Substitutions in a minibinder against Exiguobacterium soluble aldose sugar dehydrogenase YliI

Target sequence: MKRWILLLSLVFVAGCASEPTEDAVQEETPVEEAPEQTEEEGGQTDESTEARLSIGTSEALAGQLDVPWSIARTEDGWLVSERGGTIAVIGADGNVDRQPVELTEDVLEIGEGGLLGLALTDDFDTSRQLYAYHTYGTPGDVKNRVVELTWDGERFEETSIVLEDIPGAQFHNGGRLLLDDDMLWVTTGDALVPDLAQDNTSLAGKILAVPLSGEGEPVDWIYSSGHRNPQGLALVDGVLYASEHGASGHDEVNIIERGNNYGWPLIEAEETGDGLETPWFEVGSTSWAPSGIIADEDYVYMATLRGNRLVALERETREVTAIVEDKGRIRDVWLEGDRLYYITNNTDGRGNPGSEDDQLYSVTIR

Starting binder sequence (75 residues): MEEFAKELREFFSRVEDEAEEKGESLSVDYVVELDEEAGTLTVWVAFETKEQYDEMERRVREFLERVRRYLEENR

Folding the sequences together gives this model.
């Protein structure tokens, strides 16, 4: 079943010289103009978890990031992918050095596609090796791939292709990476072709377990199926969690096990079916659009975009505690000791960025 | 132009909010891009049905026409 994609563009040109031609001007329907100050529904709870979580004030560590997507922690600071195809190198002093990424296939920034997930090798601080997930191809033939990069301190360069020809689209590309020992976990979206999520000859709509040895063929790496647009992965105590966007709300976090089918597009929301898995956590009819997650022994920490919040989900009870509610759209999160680090994504074409956006923040949670 | 891009993003956000208020759930895949250097305001939106496409195409077209008219009147 094909999706209907609208692309409309208004060309506006400074009238300094010869007459401009408007090649791509398209008419639009009137936007309803009530500048509605929709009050944020308070998803915040302010009780019950204070003995286990003690939430501090967020501190800005770096700013003016350009559609940042994935955080990686280095000994000296941070690496943050920027959807347009750069990596922001952030030092301990908060200085941002935006560096080029040299690839055999250019990053295609289209819709929500572009340079997405990063995963550092365990020995990154000496090897300077990492993995990246990026969109490539043309607007009529969008694909994704996973590559190995090597960083020389001034630029990143592709040194091998791990996986290519993942179906892609303007939306639903997945793109989260998680490295655990010699296994690279990869999320893929349905590429706006929902039926591919159920097709185990396709890499779309999957969680992949990719051995760094390269043993096997790409379809042998399919770990689970029936995914729409998974954008977060966390592994703790042998349990793999994935966050995912629903079509009609009902965004969810799943516990991922080999061979399981998570139901998209056969079931949506609270439906059930034989051989199909139900979520560990479900948001309900409200859409939060969860993206990056990370976990410790007690909580899954979840960044949300439309939800405009960073939350902690208690692993035993699934009780929700708000960590951050005042920074807009949040794309990814990292945990180190008693601190969470997170990036906003107000510059992603859906948010309303302020002058310092986007930013890397730190918040104490202990 | 940033103000117009903001209005358009708020429009799509309101479409999602209105569905939730009716007890329905609707997630809209959209991106609004303003490229001042290239002189473009671009909207990408994905729809599941032709009816959704047709309705939103009209609304976005009328919005962009108002922006174009405003720019002509305020050169």
């Amino acid at each position: 079943m094909k999706r209907w994609i609208l692309l409309l563009s208004l060309v506006f040109v400074a009238g300094c010289a010869s007459e401009p031609t408007e090649d791509a001007v398209q008419e639009e329907t009137p936007v309803e103009e009530a500048p509605e100050q929709t009050e944020e529904e308070g998803g915040q709870t302010d009780e019950s978890t204070e003995a286990r979580l003690s939430i501090g004030t967020s501190e800005a560590l770096a700013g003016q990031l350009d559609v940042p997507w994935s955080i990686a922690r280095t000994e000296d600071g941070w690496l943050v992918s920027e959807r347009g195809g750069t990596i922001a190198v952030i030092g301990a002093d908060g200085n941002v050095d935006r560096q080029p990424v040299e690839l055999t296939e250019d990053v295609l920034e289209i819709g929500e596609g572009g340079l997405l997930g990063l995963a550092l090798t365990d020995d990154f601080d000496t090897s300077r090796q990492l993995y990246a997930y990026h969109t490539y191809g043309t607007p009529g033939d969008v694909k994704n791939r996973v590559v190995e990069l090597t960083w020389d301190g001034e630029r990143f360069e592709e040194t091998s292709i791990v996986l290519e020809d993942i179906p892609g689209a303007q939306f639903h590309n997945g793109g989260r990476l998680l490295l655990d020992d010699d296994m690279l976990w990869v999320t893929t979206g349905d590429a706006l072709v929902p039926d591919l999520a159920q097709d185990n000859t396709s890499l779309a709509g999957k969680i992949l377990a990719v051995p760094l040895s390269g043993e096997g063929e790409p379809v042998d790496w399919i770990y689970s199926s029936g995914h729409r647009n998974p954008q977060g992965l966390a592994l703790v105590d042998g349990v793999l969690y994935a966050s995912e966007h629903g079509a009609s709300g009902h965004d969810e976090v799943n516990i991922i096990e080999r061979g399981n089918n998570y139901g998209w597009p056969l079931i949506e929301a609270e439906e059930t079916g034989d051989g199909l898995e139900t979520p560990w956590f479900e948001v309900g009819s409200t859409s939060w659009a969860p993206s990056g997650i990370i976990a410790d022994e007690d909580y899954v920490y979840m960044a949300t975009l439309r939800g405009n919040r960073l939350v902690a989900l208690e692993r035993e009870t699934r009780e929700v505690t708000a960590i951050v509610e005042d920074k807009g759209r949040i794309r990814d999160v990292w945990l180190e000791g008693d601190r969470l680090y997170y990036i906003t994504n107000n510059t992603d074409g859906r948010g309303n960025p302020g002058s310092e956006d986007d930013q890397l923040y730190s918040v104490t949670i202990r | 132009m940033e103000e117009f891009a903001k209005e358009l993003r708020e429009f799509f956000s309101r479409v999602e909010d209105e569905a939730e208020e009716k007890g329905e759930s609707l997630s809209v895949d959209y991106v609004v891009e303003l490229d001042e250097e290239a002189g473009t305001l671009t909207v990408w939106v994905a729809f599941e049905t032709k009816e959704q496409y047709d309705e939103m195409e009209r609304r976005v077209r009328e919005f962009l026409e108002r922006v174009r008219r405003y720019l002509e009147e305020n050169r």

The site has two parts. In the starting model, binder strand 2 pairs backbone to backbone with a hydrophobic strand near the target's N terminus, from Trp4 to Phe12, and binder helix 2 covers that strand's leucines. Nearby, the binder rests on several target loops: acidic residues of its helix 1 meet target Arg306 and Arg350, and the face of its sheet lies against target Gly111 and Phe171. All structures and outcomes here are computed rather than measured.

Each round alters the working design, meaning the best design up to that point. All substitutions are in the binder.

Round 1. Introducing p.Phe47Met + p.Thr49Ile greatly raises the binder's predicted affinity for the target. The pose changes, and the strand pairing slides by two residues. Binder Phe47 pairs with the backbone of target Trp4, whereas Met47 pairs with target Leu6. Binder position 49, which only grazes Trp4 as threonine, takes over that pairing as isoleucine. Binder Phe4 also reaches target Phe12, and binder Asp29 gains a salt bridge to target Arg350. Isoleucine favors strands and suits a hydrophobic partner, so it plausibly extends the paired segment, although this round does not separate the two substitutions. Both are carried forward.

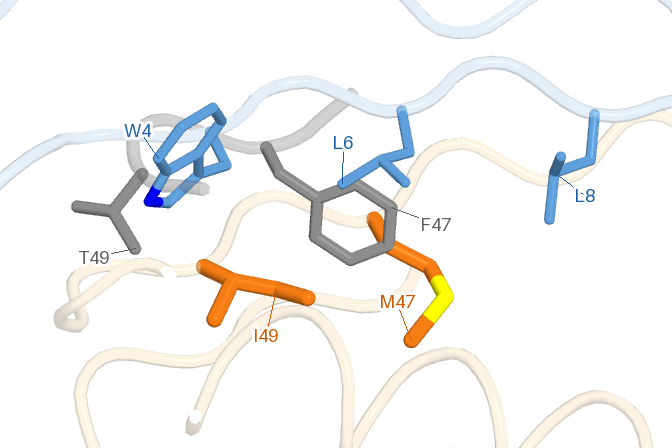
The p.Phe47Met + p.Thr49Ile sites near target Trp4, Leu6 and Leu8, with the old binder laid onto the new pose, old side chains in gray, new ones in orange and target residues in blue. Each close-up shows one of several predicted models, with close polar atoms joined by dashes; the description keeps to bonds found in a majority of the models.

Round 2. The change is p.Leu26Pro + p.Asp29Tyr, and the computed verdict is strongly destabilizing for binding. In the working design, the backbone of binder loop residue Leu26 hydrogen-bonds to target Ser248, while Asp29 on strand 1 touches target Phe171 and pairs with target Arg350. The variant cannot be placed reliably on the target, so its contacts are unknown. Proline restricts the backbone and removes its amide hydrogen, and tyrosine replaces a compact charge with a large ring; either could be responsible. Neither is kept.

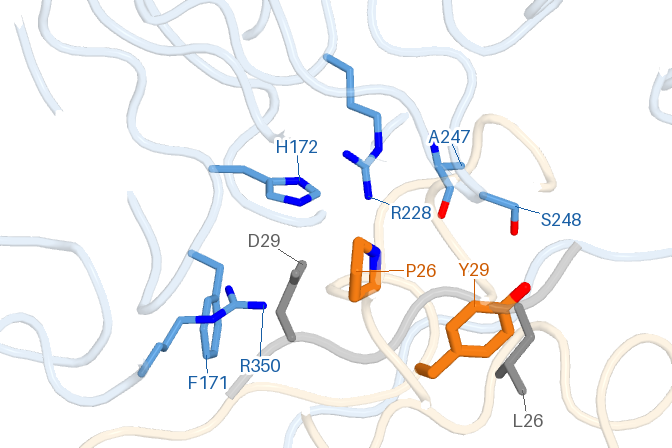
The p.Leu26Pro + p.Asp29Tyr variant laid onto the earlier pose, with target Phe171, His172, Ser248 and Arg350.

Round 3. With p.Glu16Asp + p.Tyr30Phe, the complex is predicted to stay about as stable as before. On binder helix 1, Glu16 forms salt bridges to target Arg306 and Arg350, and the shorter aspartate keeps only the first. On strand 1, Phe30 preserves both the packing and the backbone hydrogen bond that Tyr30 makes with target Arg350. Although the pose moves, the hydroxyl and the second salt bridge appear dispensable in this combination. The working design is unchanged.

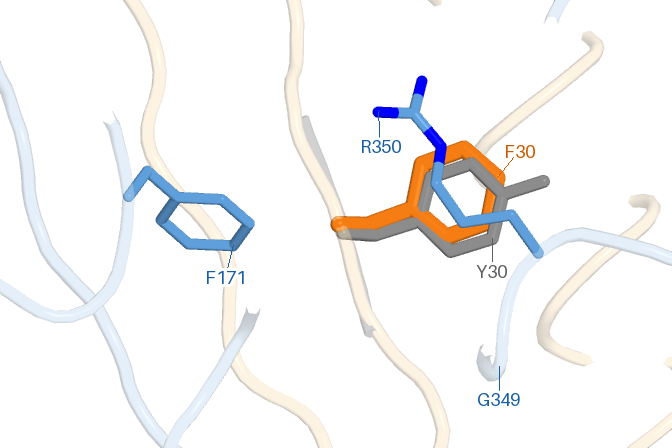
The p.Tyr30Phe site with target Phe171, Gly349 and Arg350.

Round 4. Compared with the working design, p.Ser27Gln + p.Thr42Trp + p.Ala46Ile produces looser predicted binding. On binder strand 1, position 27 transfers its hydrogen bond from the backbone of target Ala247 to that of Ser248. On strand 2, Trp42 lies against target Ser9 and Val11, which threonine hardly reaches, and Ile46 adds target Leu7 to alanine's contacts with Phe171 and Leu192. Meanwhile, binder Trp44 loses target Leu7, and binder Leu26 loses its bond to Ser248. The larger side chains may displace neighboring contacts as they make their own. None is retained.

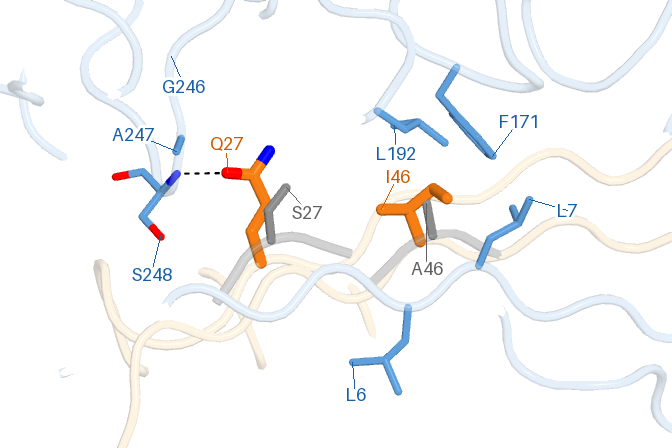
The p.Ser27Gln + p.Ala46Ile sites with target Leu7, Phe171, Leu192, Ala247 and Ser248.

Round 5. Once p.Glu48Asp + p.Tyr53Phe is introduced, the design is expected to be a weaker binder. Glu48 on binder strand 2 forms salt bridges to target Arg3 and Arg228, linking the two parts of the site. Aspartate keeps Arg3 but loses Arg228, along with a contact to target Trp264. On binder helix 2, position 53 rests against target Trp4 with either ring. The shorter reach of aspartate is therefore the likelier cause, though it is not tested alone. The working design stands.

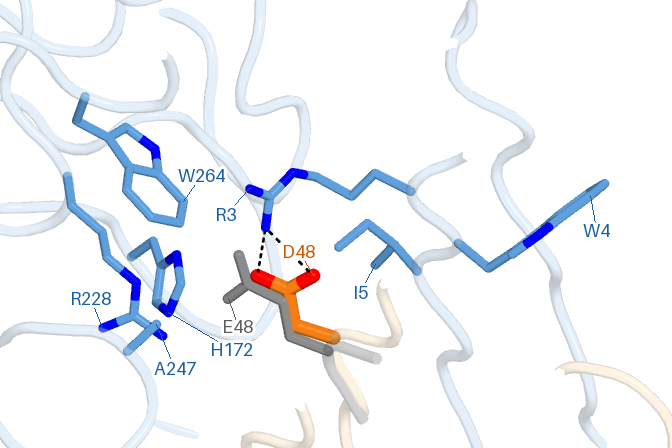
The p.Glu48Asp site with target Arg3, Ile5, Arg228 and Trp264.

Round 6. The pair p.Val31Leu + p.Met47Gln makes modelled binding weaker. On binder strand 1, Leu31 keeps valine's contacts with target Gly111 and Phe171 and adds Glu112, Gly349 and Arg350. However, the pose changes: binder Gln47 pairs with target Val11 and Val13 instead of Leu6, and binder Phe4 leaves target Phe12. This rearranged strand pairing may outweigh the added packing, perhaps because a polar residue at position 47 holds the alignment less well. Both substitutions are dropped.

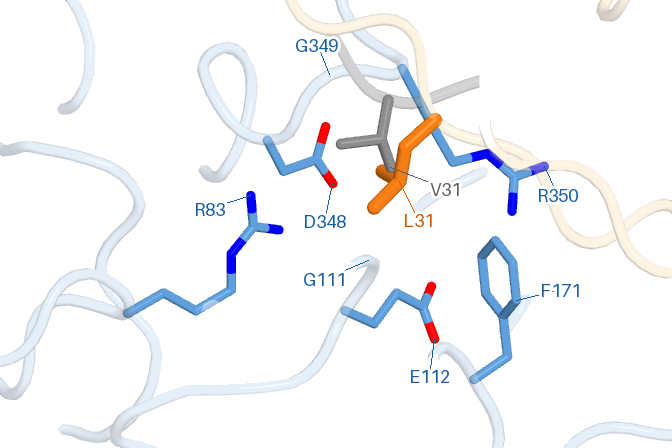
The p.Val31Leu site with target Gly111, Glu112, Phe171, Gly349 and Arg350.

Round 7. Introducing p.Lys6Glu + p.Ile49Thr sharply lowers predicted affinity. On binder helix 1, Glu6 sits more closely against target Asn352 than lysine does. Binder Thr49 gives up the backbone pairing with target Trp4 and, in an altered pose, only brushes target Phe12 and Pro20. Binder Val60 and Arg61 return to target Leu8, their partner in the starting design. This is consistent with Ile49 setting the strand alignment, although the charge reversal may also contribute. The working design keeps Lys6 and Ile49.

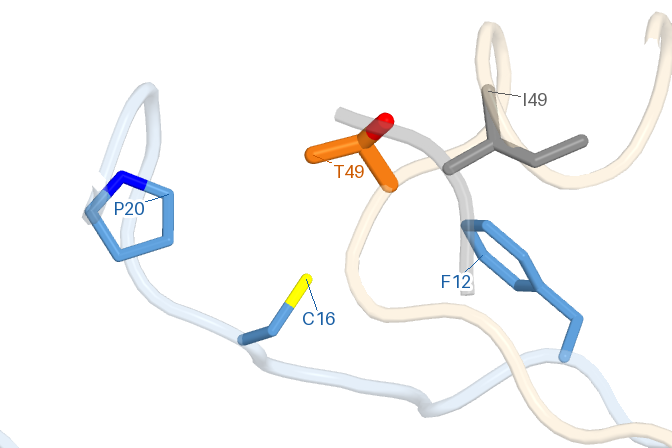
The p.Ile49Thr site with target Phe12, Cys16 and Pro20, with the old binder laid onto the new pose.

Round 8. For p.Phe4Ile + p.Gly39Val + p.Thr42Met, the computed verdict is a large destabilization of binding. Beforehand, binder Phe4 contacts target Phe12, and on binder strand 2, Gly39 pairs with target Ala14 while Thr42 lies at the edge of the interface. No dependable model of the variant complex emerges, so contacts cannot explain the result. Loss of an aromatic contact and crowding at the glycine position are both possible. The variant is set aside.

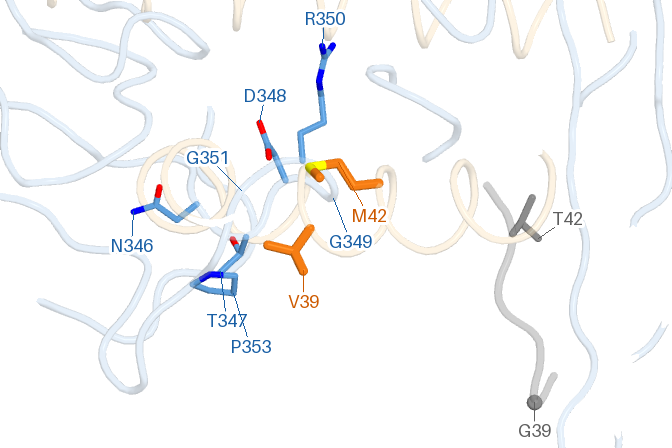
The p.Gly39Val + p.Thr42Met sites, with the variant laid onto the earlier pose and target Asn346 to Gly351 and Pro353 drawn.

Round 9. Owing to p.Val43Ser + p.Val45Leu, the modelled complex weakens greatly. Both positions lie in the middle of binder strand 2 and keep their backbone pairing, with target Leu10 and Leu8 respectively. The losses are farther off, notably the backbone bonds from binder Glu51 to target Lys2 and Trp4. Local contacts thus do not account for the drop. Serine and leucine lack valine's beta branching, and serine is polar, so the strand or its packing within the binder may be less secure. Both valines stay.

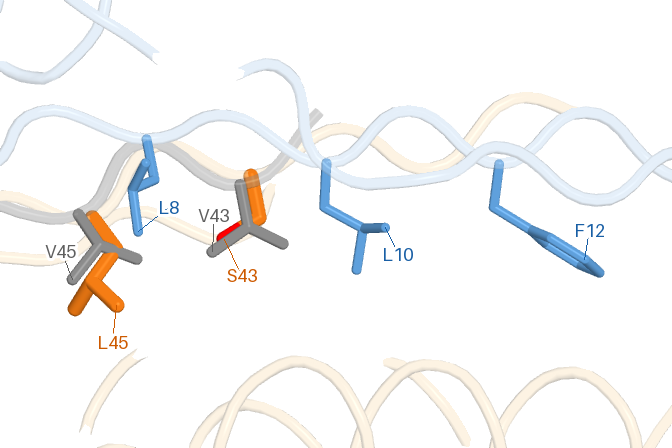
The p.Val43Ser + p.Val45Leu sites with target Leu8, Leu10 and Phe12.

Round 10. Relative to the working design, p.Met1Val + p.Glu20Ser + p.Asp29Trp produces looser predicted binding. Binder position 1 goes from marginal contact to no consistent contact. On binder helix 1, Ser20 loses glutamate's salt bridge to target Arg306 and its hydrogen bond to the backbone of Ser287. Binder Trp29 spreads across target Phe171, His172 and Arg228 but lacks aspartate's salt bridge to Arg350, and binder Glu48 loses its own to Arg228. Exchanging charge pairs for bulk seems a poor fit for this arginine-rich surface. Nothing is carried forward.

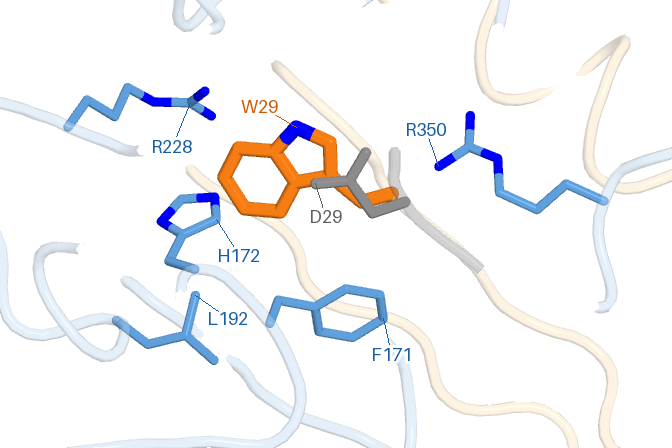
The p.Asp29Trp site with target Phe171, His172, Arg228 and Arg350.

Round 11. Once p.Glu33Lys + p.Met47Phe + p.Lys50Glu is introduced, the design is predicted to be a tighter binder. On binder strand 1, position 33 trades a hydrogen bond to the backbone of target Gly111 for a salt bridge to target Glu109. On strand 2, Lys50 places a positive charge beside target Arg3, whereas Glu50 forms a salt bridge with it, touches target Met1 and hydrogen-bonds to the backbone of target Val31 and Glu32. The restored binder Phe47 remains paired with target Leu6, so this alignment does not require methionine. Better charge matching probably outweighs losses such as the bridge from binder Asp29 to target Arg350, but no single substitution can be credited. All three enter the working design.

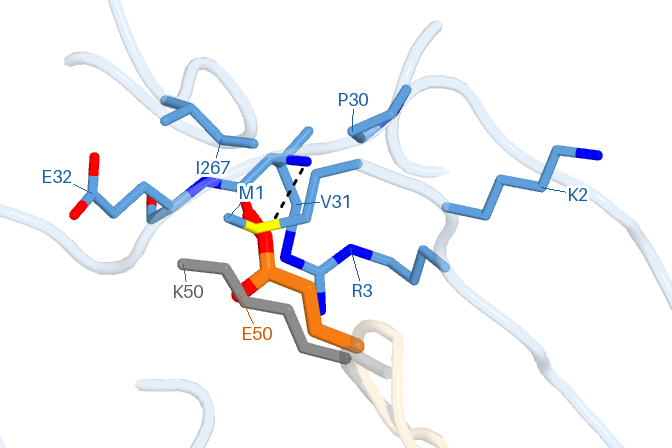
The p.Lys50Glu site with target Met1, Arg3, Val31 and Glu32.

Round 12. The pair p.Trp44His + p.Ile49Thr makes predicted binding much weaker. On binder strand 2, His44 retains tryptophan's contacts with target Ile110, Gly111 and Phe171, losing Gln170 and gaining Ser9. Binder Ile49 both pairs with and lies against target Trp4, but Thr49 finds no lasting partner. The pose moves, and binder Met1 and Phe4 leave target Phe12. The resemblance to round 7 points to position 49, although a second substitution is present each time. The working design is unchanged.

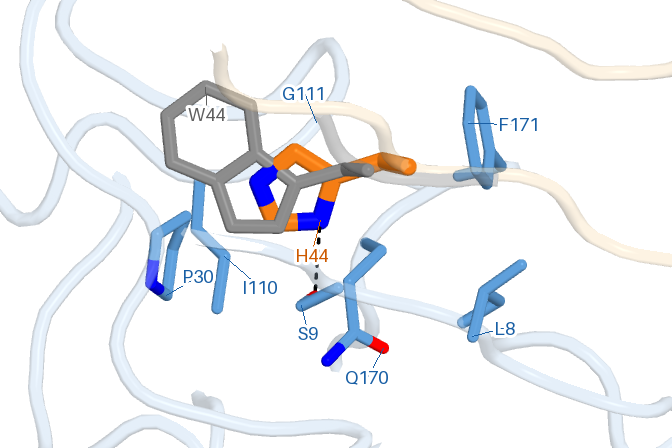
The p.Trp44His site with target Ser9, Ile110, Gly111, Gln170 and Phe171.

Round 13. Introducing p.Glu20Leu + p.Leu26Lys + p.Phe63Asn lowers computed affinity. Binder Leu20 touches target Ser248 and Ser287 but forfeits the salt bridge to Arg306, as serine does in round 10. Binder loop position 26 is peripheral with either side chain. On helix 2, Phe63 covers target Leu8 and Leu10, while the smaller, polar asparagine makes no stable contact. The lost charge pair and the lost hydrophobic cover could each matter. None of the three is adopted.

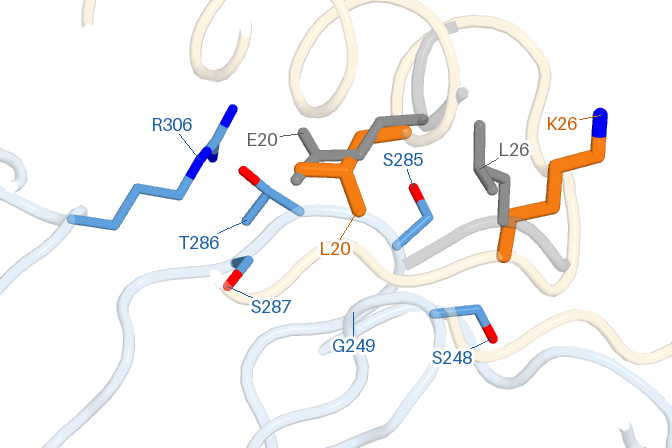
The p.Glu20Leu + p.Leu26Lys sites with target Ser248, Ser287 and Arg306.

Round 14. The change is p.Val31Tyr + p.Thr40Phe + p.Glu48Ile, and the predicted verdict is strongly destabilizing for binding. Binder Val31 touches target Gly111 and Glu112; tyrosine keeps Gly111 and extends to Arg83, Phe171, Asp348 and Gly349. On strand 2, Phe40 turns a marginal contact into packing against target Val11 and Val13. However, binder Ile48 retains only target Ile5, losing the salt bridges to Arg3 and Arg228, and binder Lys33 parts from target Glu109. As in round 10, added packing apparently fails to replace charge pairs. The working design stands.

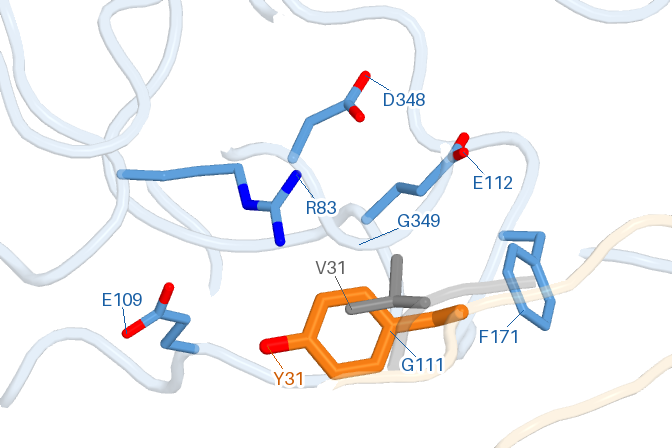
The p.Val31Tyr site with target Arg83, Gly111, Phe171, Asp348 and Gly349.

Round 15. Owing to p.Met1Leu + p.Leu41Ile + p.Glu50Asn, the complex is predicted to weaken. At the binder's N terminus, Met1 contacts target Phe12, Val13 and Ala14, whereas leucine reaches only Ala14. On strand 2, Ile41 preserves leucine's pairing and packing with target Phe12. Binder Asn50 still touches target Met1 but loses the salt bridge to Arg3 and the bonds to target Val31 and Glu32. Several contacts from binder helix 2 also disappear. The result fits a preference for an acid at position 50 without isolating it, and the variant is not kept.

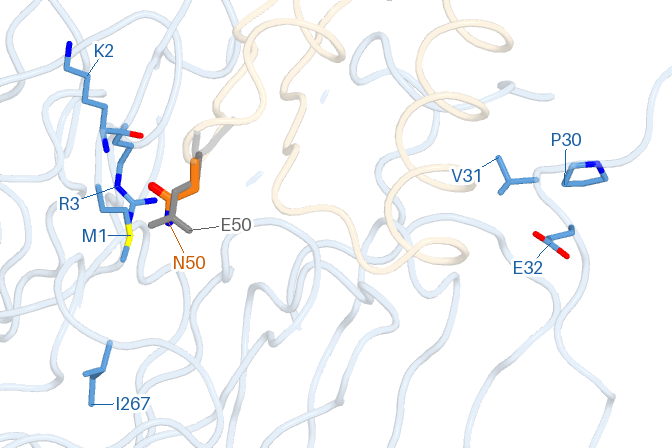
The p.Glu50Asn site with target Met1, Arg3, Val31 and Glu32.

The best design overall is that of round 11, which differs from the start by p.Glu33Lys + p.Thr49Ile + p.Lys50Glu. Its predicted binding is far better than that of the starting design, and its interface is modelled with confidence.

Final binder sequence: MEEFAKELREFFSRVEDEAEEKGESLSVDYVVKLDEEAGTLTVWVAFEIEEQYDEMERRVREFLERVRRYLEENR

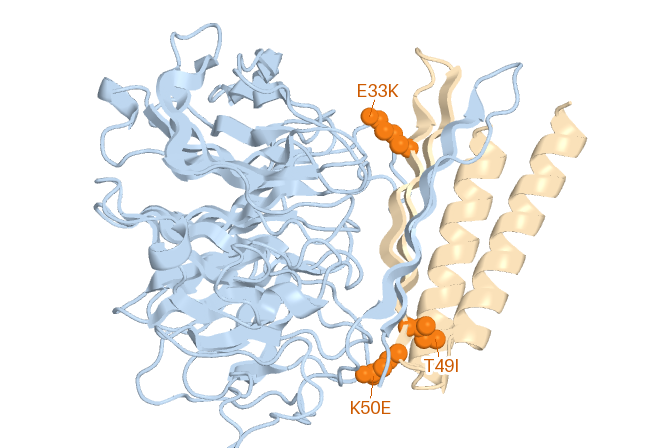
The whole final complex, with the target in pale blue, the binder in pale orange and side chains that differ from the start as orange spheres.

The predictions favor a binder that offers a long edge strand to the target's N-terminal segment, with binder positions 39, 41, 43, 45, 47 and 49 paired to target Ala14, Phe12, Leu10, Leu8, Leu6 and Trp4. The preferred strand has isoleucine at 49, methionine or phenylalanine at 47, and valines at 43 and 45. Nonpolar binder residues, including Met1, Phe4 and Phe63, cover the target strand, while binder Trp44 and Ala46 rest on target Phe171.

Around this strand, the predictions favor complementary charges: binder Glu48 between target Arg3 and Arg228, an acid at 50 facing target Arg3, lysine at 33 facing target Glu109, and acids at 16, 17 and 20 facing target Arg306. Aspartate at 16 and phenylalanine at 30 are tolerated together. Because every round combines substitutions, these preferences remain inferences. On that basis, the binder changes to avoid are threonine at 49, polar residues at 43, 47 or 63, a shorter or uncharged residue at 48, loss of the acid at 20 or 50, and larger side chains at 29 or 31, even when they touch more of the target.